Mutations in an antibody Fv modelled against fungal NADH dehydrogenase subunit 7

A tryptophan, set in a loop just after a run of phenylalanine, tyrosine, leucine and proline, was the most distinctive residue of the site examined here. The target was fungal NADH dehydrogenase [ubiquinone] 1 beta subcomplex subunit 7, and the binder was an antibody Fv. All structures and effects were computed, and none was confirmed by experiment.

Target sequence: MSVPATQATESEMAKARLPIEYRDVCSKMLISLNKCRGETFYLPWKCENERHEYEKCQYDDFKRRAAAKKAQDEE

Starting Fv: VH: QVQLVESGGGVAQPGRSLRLSCAASGFSLTDDMMHWVRQAPGKGLEWVAGIFVLLPLTYYTDSVKGRFTISRDNSRSTLYLDINSLRAEDTAVYYCARTDLWSPFDALDLWGLGTLVTVSS VL: DIQVTQSPSSLSAFVGDRVTITCRASQGIGFSLNWYQQKPGRAPKLLISSAFIPQRGVPSRFTASGSGTHFTLTISSLQPEDFATYYCQQGKGQPPRAFGGGTKVDIK

In silico complex, binder last:
Amino acid sequence: MSVPATQATESEMAKARLPIEYRDVCSKMLISLNKCRGETFYLPWKCENERHEYEKCQYDDFKRRAAAKKAQDEE
Amino acid sequence: QVQLVESGGGVAQPGRSLRLSCAASGFSLTDDMMHWVRQAPGKGLEWVAGIFVLLPLTYYTDSVKGRFTISRDNSRSTLYLDINSLRAEDTAVYYCARTDLWSPFDALDLWGLGTLVTVSS
Amino acid sequence: DIQVTQSPSSLSAFVGDRVTITCRASQGIGFSLNWYQQKPGRAPKLLISSAFIPQRGVPSRFTASGSGTHFTLTISSLQPEDFATYYCQQGKGQPPRAFGGGTKVDIK
Repeated sequence: MSVPATQATESEMAKARLPIEYRDVCSKMLISLNKCRGETFYLPWKCENERHEYEKCQYDDFKRRAAAKKAQDEE
Repeated sequence: QVQLVESGGGVAQPGRSLRLSCAASGFSLTDDMMHWVRQAPGKGLEWVAGIFVLLPLTYYTDSVKGRFTISRDNSRSTLYLDINSLRAEDTAVYYCARTDLWSPFDALDLWGLGTLVTVSS
Repeated sequence: DIQVTQSPSSLSAFVGDRVTITCRASQGIGFSLNWYQQKPGRAPKLLISSAFIPQRGVPSRFTASGSGTHFTLTISSLQPEDFATYYCQQGKGQPPRAFGGGTKVDIK
């Protein structure tokens, strides 16, 4: 399976100084979100679209991991 | 190690004033949104006030507007809540809490120990 | 202002039981709902952020889901240390940050 379009390269994550706990399949979405947050002074009501895309990615990944665990348990 | 410690609680008569303090250690207040949350004895949590660090923005729940003032002193890493015109219904444990602006999540991820304010009627 | 309502207000269960706590928002809030645990005599602790994302160190028996207006927190096998009150809290937009009324979980 190819790397998801939502995942950043190692170089991109290092350039963005992304903390290790956020270096996951959604890291490209997080880099985009953090860029928007910095440009808008981290105001909590800004960047709603970028936040939604990041959270949706995290939710989709959560569902994939949950489905994989269920399939494993049914073996 | 990061930590928040509140102080300044005590017993007060209605109509009087108190200042609560919240000391931050192990991190800087310059990159966090800070909050006060209170809990009346045997009751639930009530968000009271918030202060945004990067712009001069403050927010209050309706029941405390005009009476409470949230402020901070970044050089001392201290958050304040000035409680004026105290009422019996302000009796509660007051917690300070933070939202870590570097986290993508808008949650109160660190809480202090709380300080009790008792307003005798 | 966005209000959140929790149910039930309290419950009692045996160790090992599955328990589910529900939170409803007065309008759509996407994934902007957090869950907190408060043990007696202690400060609240963030448990779940963004409706489903557990904080570091949260046991795997805690799961959460939902979006929009309906959210759940589930403890799949209740343990003695899970005796606490659980709060949901909406985080959409500008403050205020409303909390639910809480769900007290007692272990029989």

Residues were numbered sequentially along each chain. In the starting model, heavy-chain CDR-H2 covered the target loop from Phe41 to Trp45. The CDR-H3 backbone formed hydrogen bonds with target Arg37 and Arg51, while heavy-chain Pro104 and Phe105 met target Tyr54. The light chain lay along a target helix, from Glu55 to Phe62. Each step was compared with the baseline, the best design up to that point.

In step 1, heavy-chain Phe52Tyr left predicted affinity essentially unchanged. This CDR-H2 phenylalanine had rested against target Phe41, Tyr42, Leu43 and Pro44. Tyrosine stayed against Tyr42, Leu43 and Pro44 and formed a hydrogen bond with the Phe41 backbone, while light-chain Phe31 gained target Lys56. The new bond may only have repaid the cost of taking a hydroxyl out of water. The starting design remained the baseline.

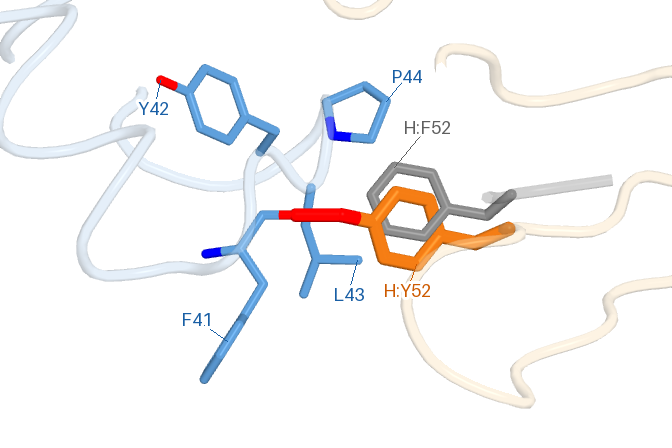
Heavy-chain Phe52Tyr beside target Phe41, Tyr42, Leu43 and Pro44, with the old side chain in gray, the new one in orange and target residues in blue. Dashes in these pictures mark polar contacts in a single prediction; a bond that most other predictions lack is treated as absent in the text.

Step 2 tested light-chain Arg56Phe, which was neutral by the score. Neither side chain at this CDR-L2 position held a steady contact with the target, so the aromatic ring had no evident partner. A salt bridge appeared elsewhere, between light-chain Lys92 and target Glu48, without a net benefit. The mutation was not kept.

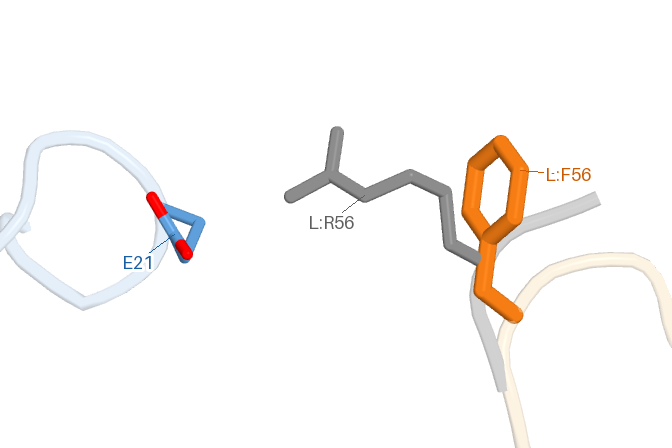
Light-chain Arg56Phe, shown with target Glu21.

Heavy-chain Leu54Ile, in step 3, gave a comparable predicted binder. Both isomers lay against target Phe41 and Tyr42 from CDR-H2. These rings apparently accepted an aliphatic neighbor wherever its branch fell, and leucine was retained.

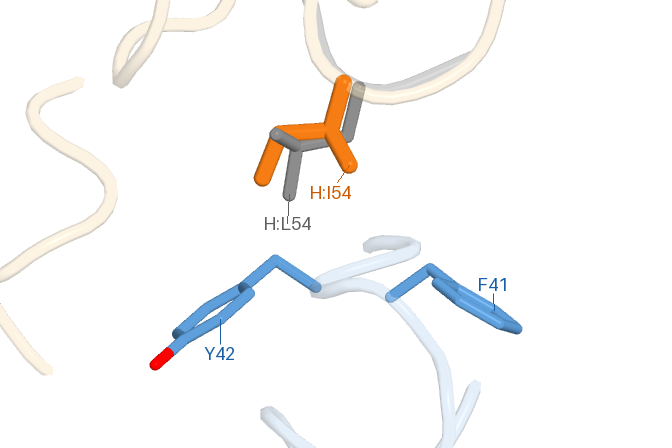
Heavy-chain Leu54Ile next to target Phe41 and Tyr42.

In step 4, heavy-chain Phe52Leu was computed to be neutral. The smaller leucine kept target Tyr42 and Leu43 but gave up Phe41 and Pro44. Nearby, heavy-chain Leu54 lost target Phe41 and Tyr42, and heavy-chain Leu55 lost target Leu43. The contacts did not explain why this thinner coverage cost so little. The baseline kept its phenylalanine.

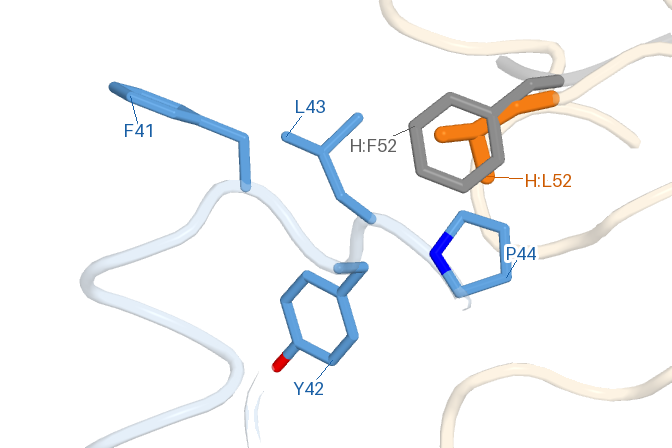
Heavy-chain Phe52Leu with the target loop from Phe41 to Pro44.

Step 5 introduced light-chain Gln94Val, and predicted affinity stayed about level. This CDR-L3 position touched target Trp45 before and after. An indole can lie against the methylenes of glutamine as well as the methyls of valine, which may be why the more hydrophobic residue added nothing. Glutamine stayed.

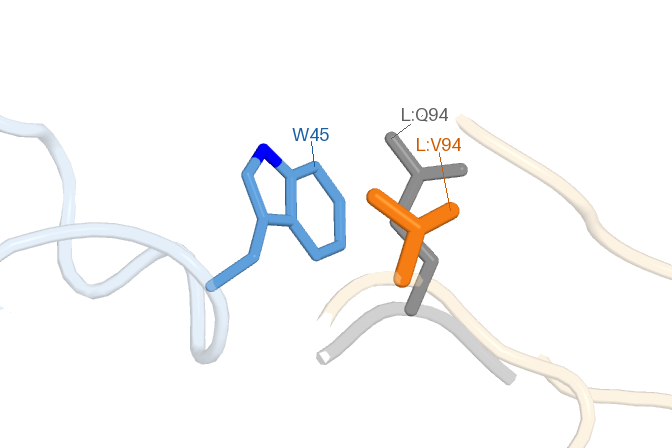
Light-chain Gln94Val beside target Trp45.

Light-chain Lys92Gln, in step 6, was expected neither to help nor to hurt. The CDR-L3 lysine only grazed target Glu48, as did the glutamine. Removing the positive charge was tolerated, suggesting that the salt bridge seen in step 2 was incidental. The baseline was unchanged.

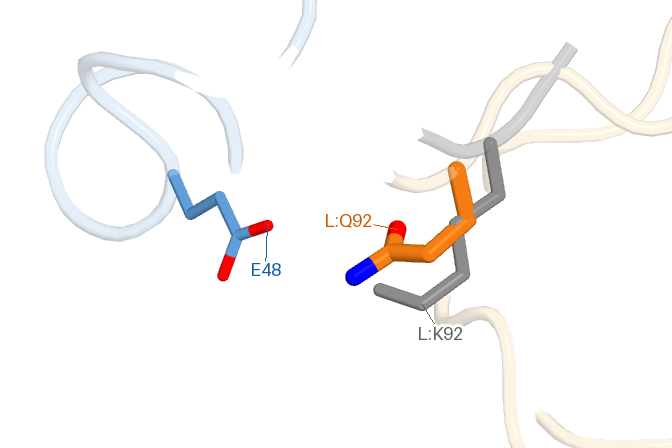
Light-chain Lys92Gln near target Glu48.

In step 7, heavy-chain Leu57Tyr was on a par with the baseline by the score. The CDR-H2 leucine had leaned on target Trp45, whereas tyrosine found no lasting partner. The leucine contact therefore seemed dispensable, although the mutation offered no reason to replace it.

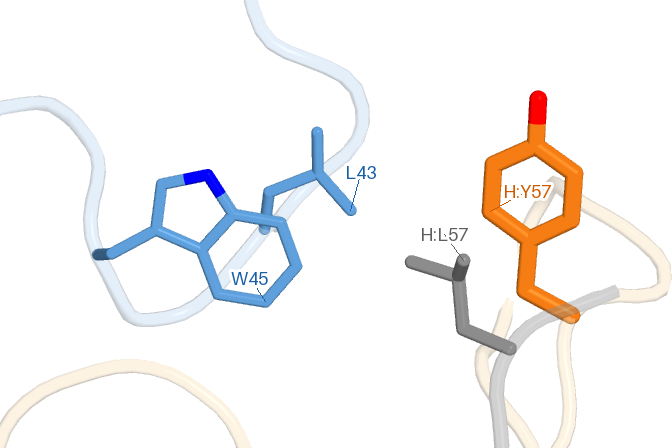
Heavy-chain Leu57Tyr, shown with target Leu43 and Trp45.

Step 8 examined light-chain Phe52His, which made no clear difference to predicted affinity. Like phenylalanine, histidine at this CDR-L2 position met target Gln58, Tyr59 and Phe62, and it added a hydrogen bond to the Tyr59 backbone. That bond may have offset the smaller, more polar ring. Histidine was not carried forward.

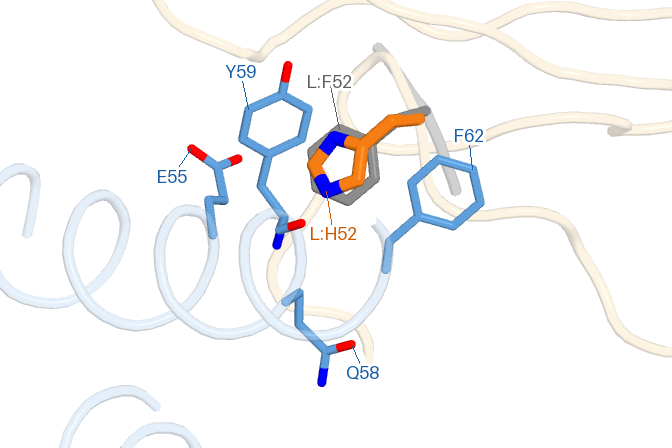
Light-chain Phe52His along target Glu55, Gln58, Tyr59 and Phe62.

Heavy-chain Leu57Met, in step 9, was computed to have little effect. The flexible methionine preserved the contact with target Trp45 and also reached target Leu43. Covering more of the hydrophobic loop from this position evidently earned nothing, and the baseline stood.

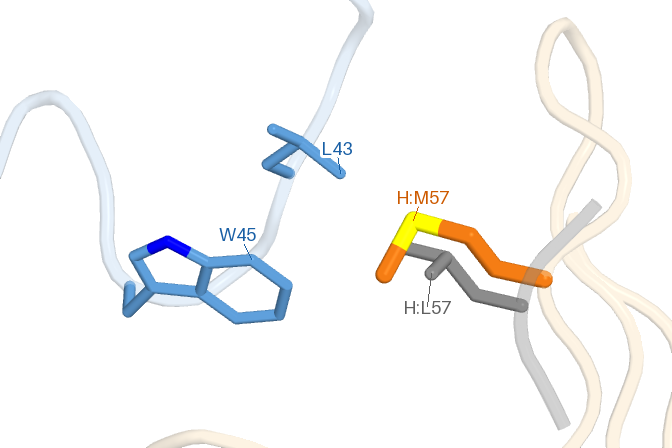
Heavy-chain Leu57Met beside target Leu43 and Trp45.

In step 10, light-chain Arg97Gly yielded an equivalent predicted binder. The CDR-L3 arginine had only brushed target Pro44, and glycine made no steady contact. Heavy-chain contacts shifted: Tyr59 replaced Leu55 against target Leu43, Asp100 formed a hydrogen bond with target Tyr22, and Trp102 met target Leu18. The long side chain appeared unnecessary, but its removal brought no advantage and was not adopted.

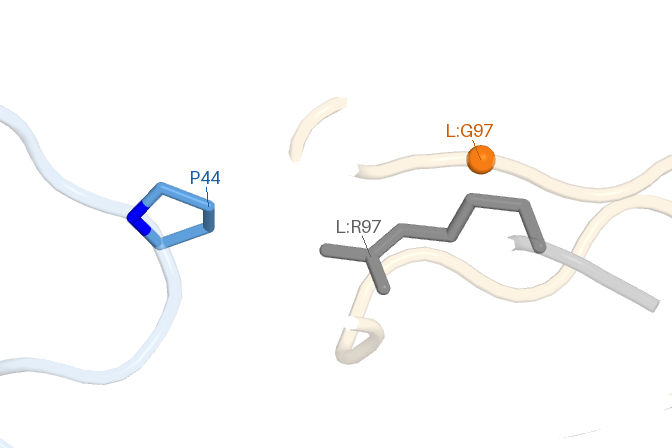
Light-chain Arg97Gly near target Pro44.

Step 11 made heavy-chain Leu57Phe, with predicted affinity remaining much the same. Phenylalanine exchanged the contact with target Trp45 for one with target Leu43. Leucine, tyrosine, methionine and phenylalanine had thus fared alike despite differing contacts, which suggested a permissive position. Leucine was left in place.

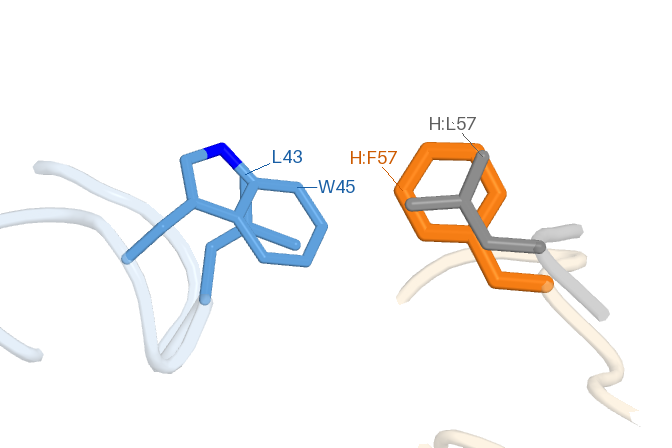
Heavy-chain Leu57Phe with target Leu43 and Trp45.

Heavy-chain Asp106Glu, in step 12, gave a better predicted binder. The CDR-H3 aspartate had scarcely reached target Pro44, whereas glutamate, longer by a methylene, settled against it. Since the charge was unchanged, reach was the likely advantage. Heavy-chain Val53 also gained target Tyr42. Heavy-chain Asp100 and Trp102 gained target Tyr22 and Leu18, respectively, but they had done so without benefit in step 10. This design became the baseline.

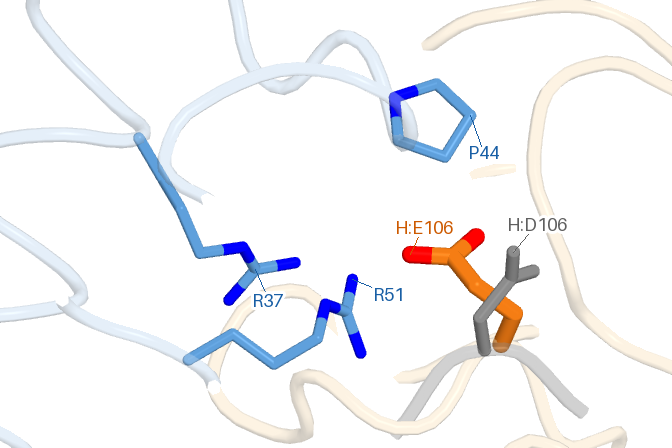
Heavy-chain Asp106Glu among target Arg37, Pro44 and Arg51.

In step 13, light-chain Phe31His was about equal to the new baseline by the score. The CDR-L1 phenylalanine had lain against target Glu55, and histidine touched it only lightly. Close contact between a ring and this acidic residue apparently counted for little. Phenylalanine was retained.

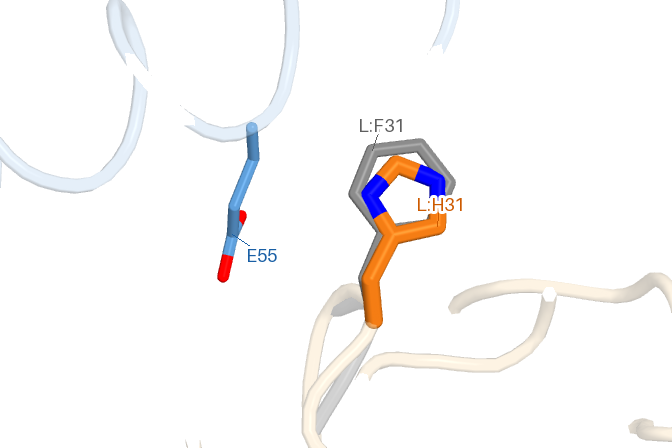
Light-chain Phe31His next to target Glu55.

Step 14 tested heavy-chain Leu55Ile, which was computed to be neutral. The CDR-H2 leucine had spanned target Phe41 and Leu43, while isoleucine kept only Phe41. As in steps 4 and 10, this position lost Leu43 with no evident penalty. The mutation was set aside.

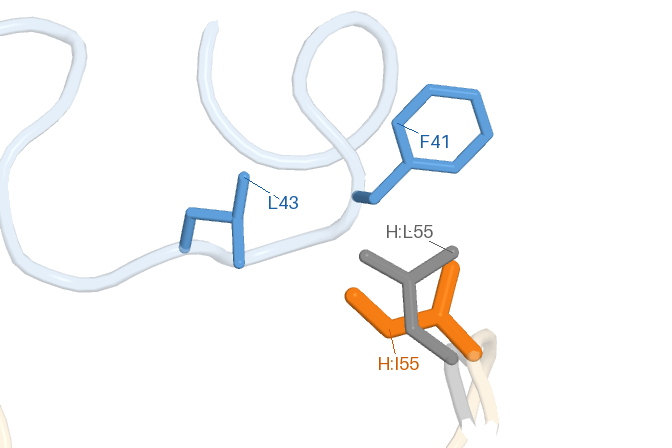
Heavy-chain Leu55Ile beside target Phe41 and Leu43.

With light-chain Phe52Ile, in step 15, predicted affinity was higher. Isoleucine kept target Tyr59 and Phe62 but traded Gln58 for Lys63, farther along the helix. Light-chain Phe31 gained target His52 and Lys56, and heavy-chain Tyr59 gained target Trp45. Heavy-chain Val53 lost target Tyr42, and heavy-chain Asp100 lost both its hydrogen bond to target Tyr22 and its proximity to the like-charged target Glu21. A compact, branched side chain may have seated the light chain better than either ring had, with relief of charge repulsion possibly contributing. The mutation joined heavy-chain Asp106Glu in the baseline.

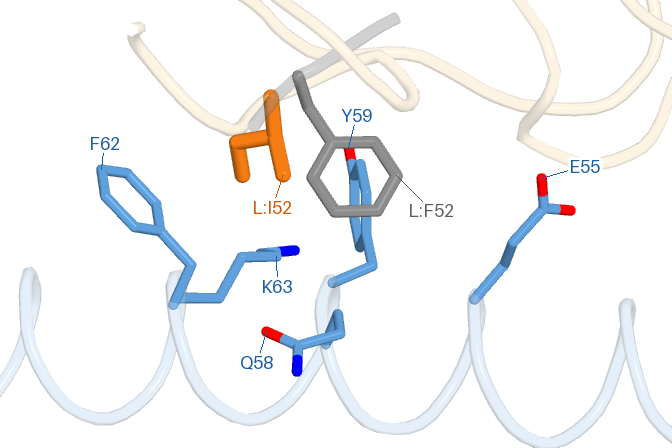
Light-chain Phe52Ile along target Glu55, Gln58, Tyr59, Phe62 and Lys63.

In step 16, heavy-chain Val53Gly was computed to be favorable. The CDR-H2 valine had no steady target contact in the baseline, and glycine only skimmed target Phe41, Tyr42 and Leu43. The larger changes lay around it. Heavy-chain Leu54 formed a backbone-to-backbone hydrogen bond with target Phe41, heavy-chain Met33 met target Pro44, and heavy-chain Leu57 reached target Leu43. Heavy-chain Trp102 meanwhile left target Leu18, Pro19 and Tyr22. Glycine, with no side chain and greater backbone freedom, probably let CDR-H2 fit the target loop more closely. It was added to the baseline.

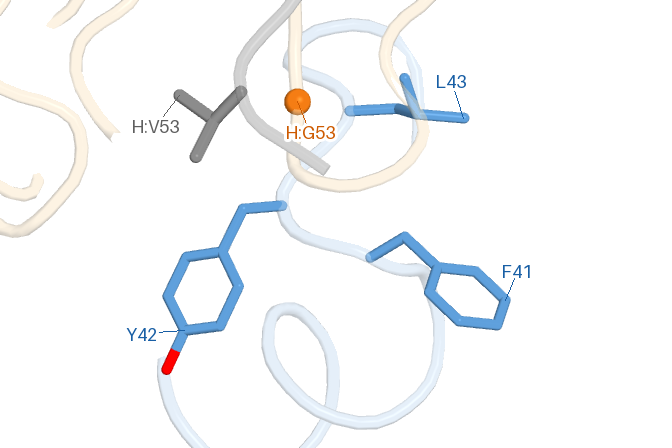
Heavy-chain Val53Gly near target Phe41, Tyr42 and Leu43, with the old binder laid onto the new pose.

Light-chain Ile52Met, in step 17, gave a poorer predicted binder. Methionine held target Tyr59 and Phe62 but lost Lys63. Light-chain Ser32 lost its hydrogen bond to target Glu55 and light-chain Ala51 left target Tyr59, although light-chain Ser50 gained contact with Glu55. Hydrophobicity alone thus seemed insufficient, and the stiffer, branched isoleucine may have positioned its neighbors better. Isoleucine was retained.

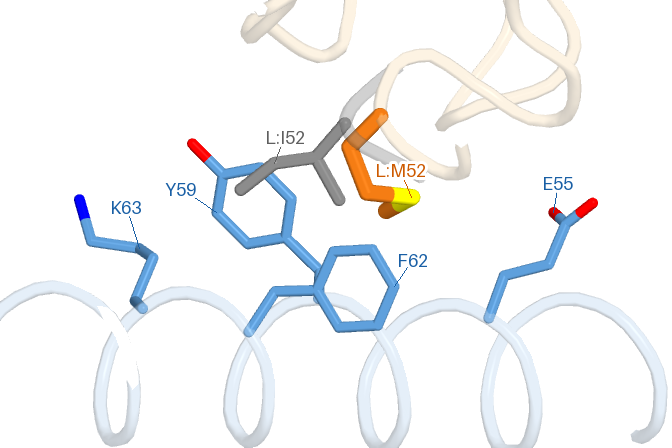
Light-chain Ile52Met with target Glu55, Tyr59, Phe62 and Lys63.

The best design was that of step 16, carrying heavy-chain Val53Gly + Asp106Glu and light-chain Phe52Ile. It was a far better predicted binder than the starting Fv, and its interface was modelled with confidence.

Final Fv: VH: QVQLVESGGGVAQPGRSLRLSCAASGFSLTDDMMHWVRQAPGKGLEWVAGIFGLLPLTYYTDSVKGRFTISRDNSRSTLYLDINSLRAEDTAVYYCARTDLWSPFEALDLWGLGTLVTVSS VL: DIQVTQSPSSLSAFVGDRVTITCRASQGIGFSLNWYQQKPGRAPKLLISSAIIPQRGVPSRFTASGSGTHFTLTISSLQPEDFATYYCQQGKGQPPRAFGGGTKVDIK

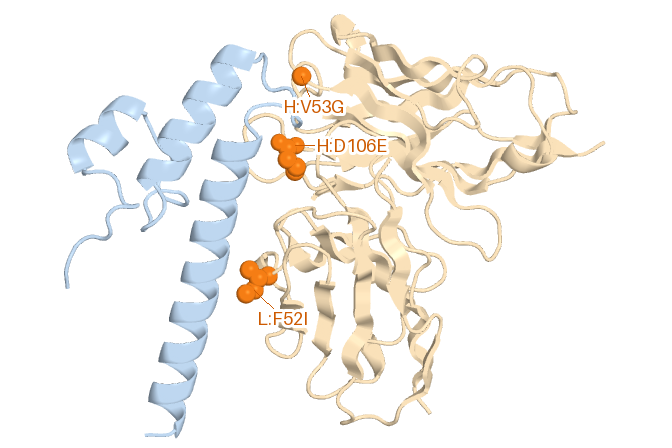
The whole final complex, with the target in pale blue, the binder in pale orange and side chains that differ from the start as orange spheres.

Overall, the predictions favored a close fit to both the target's loop and its helices. The loop from Phe41 to Trp45 was covered by hydrophobic or aromatic side chains at heavy-chain positions 33, 52, 54, 55, 57 and 59, with light-chain Gln94 and Pro95 also against Trp45. Several of these tolerated substitution, whereas glycine was preferred to valine at heavy-chain 53. In CDR-H3, glutamate was preferred to aspartate at heavy-chain 106, where it met target Pro44 and, in the final model, formed a salt bridge with target Arg51. Backbone hydrogen bonds from heavy-chain Leu101 and Ser103 to target Arg37, and from heavy-chain Pro104 to target Arg51, were present in both the starting and final models, though these positions were never varied.

On the helix, the predictions favored a branched aliphatic residue, isoleucine, at light-chain 52, against target Tyr59, Phe62 and Lys63, supported by light-chain Phe31 and a hydrogen bond from light-chain Ser32 to target Glu55. They argued against methionine or a ring at light-chain 52, and gave no reason to add aromatic bulk at heavy-chain 57 or light-chain 56, or to introduce a polar group merely to gain a hydrogen bond.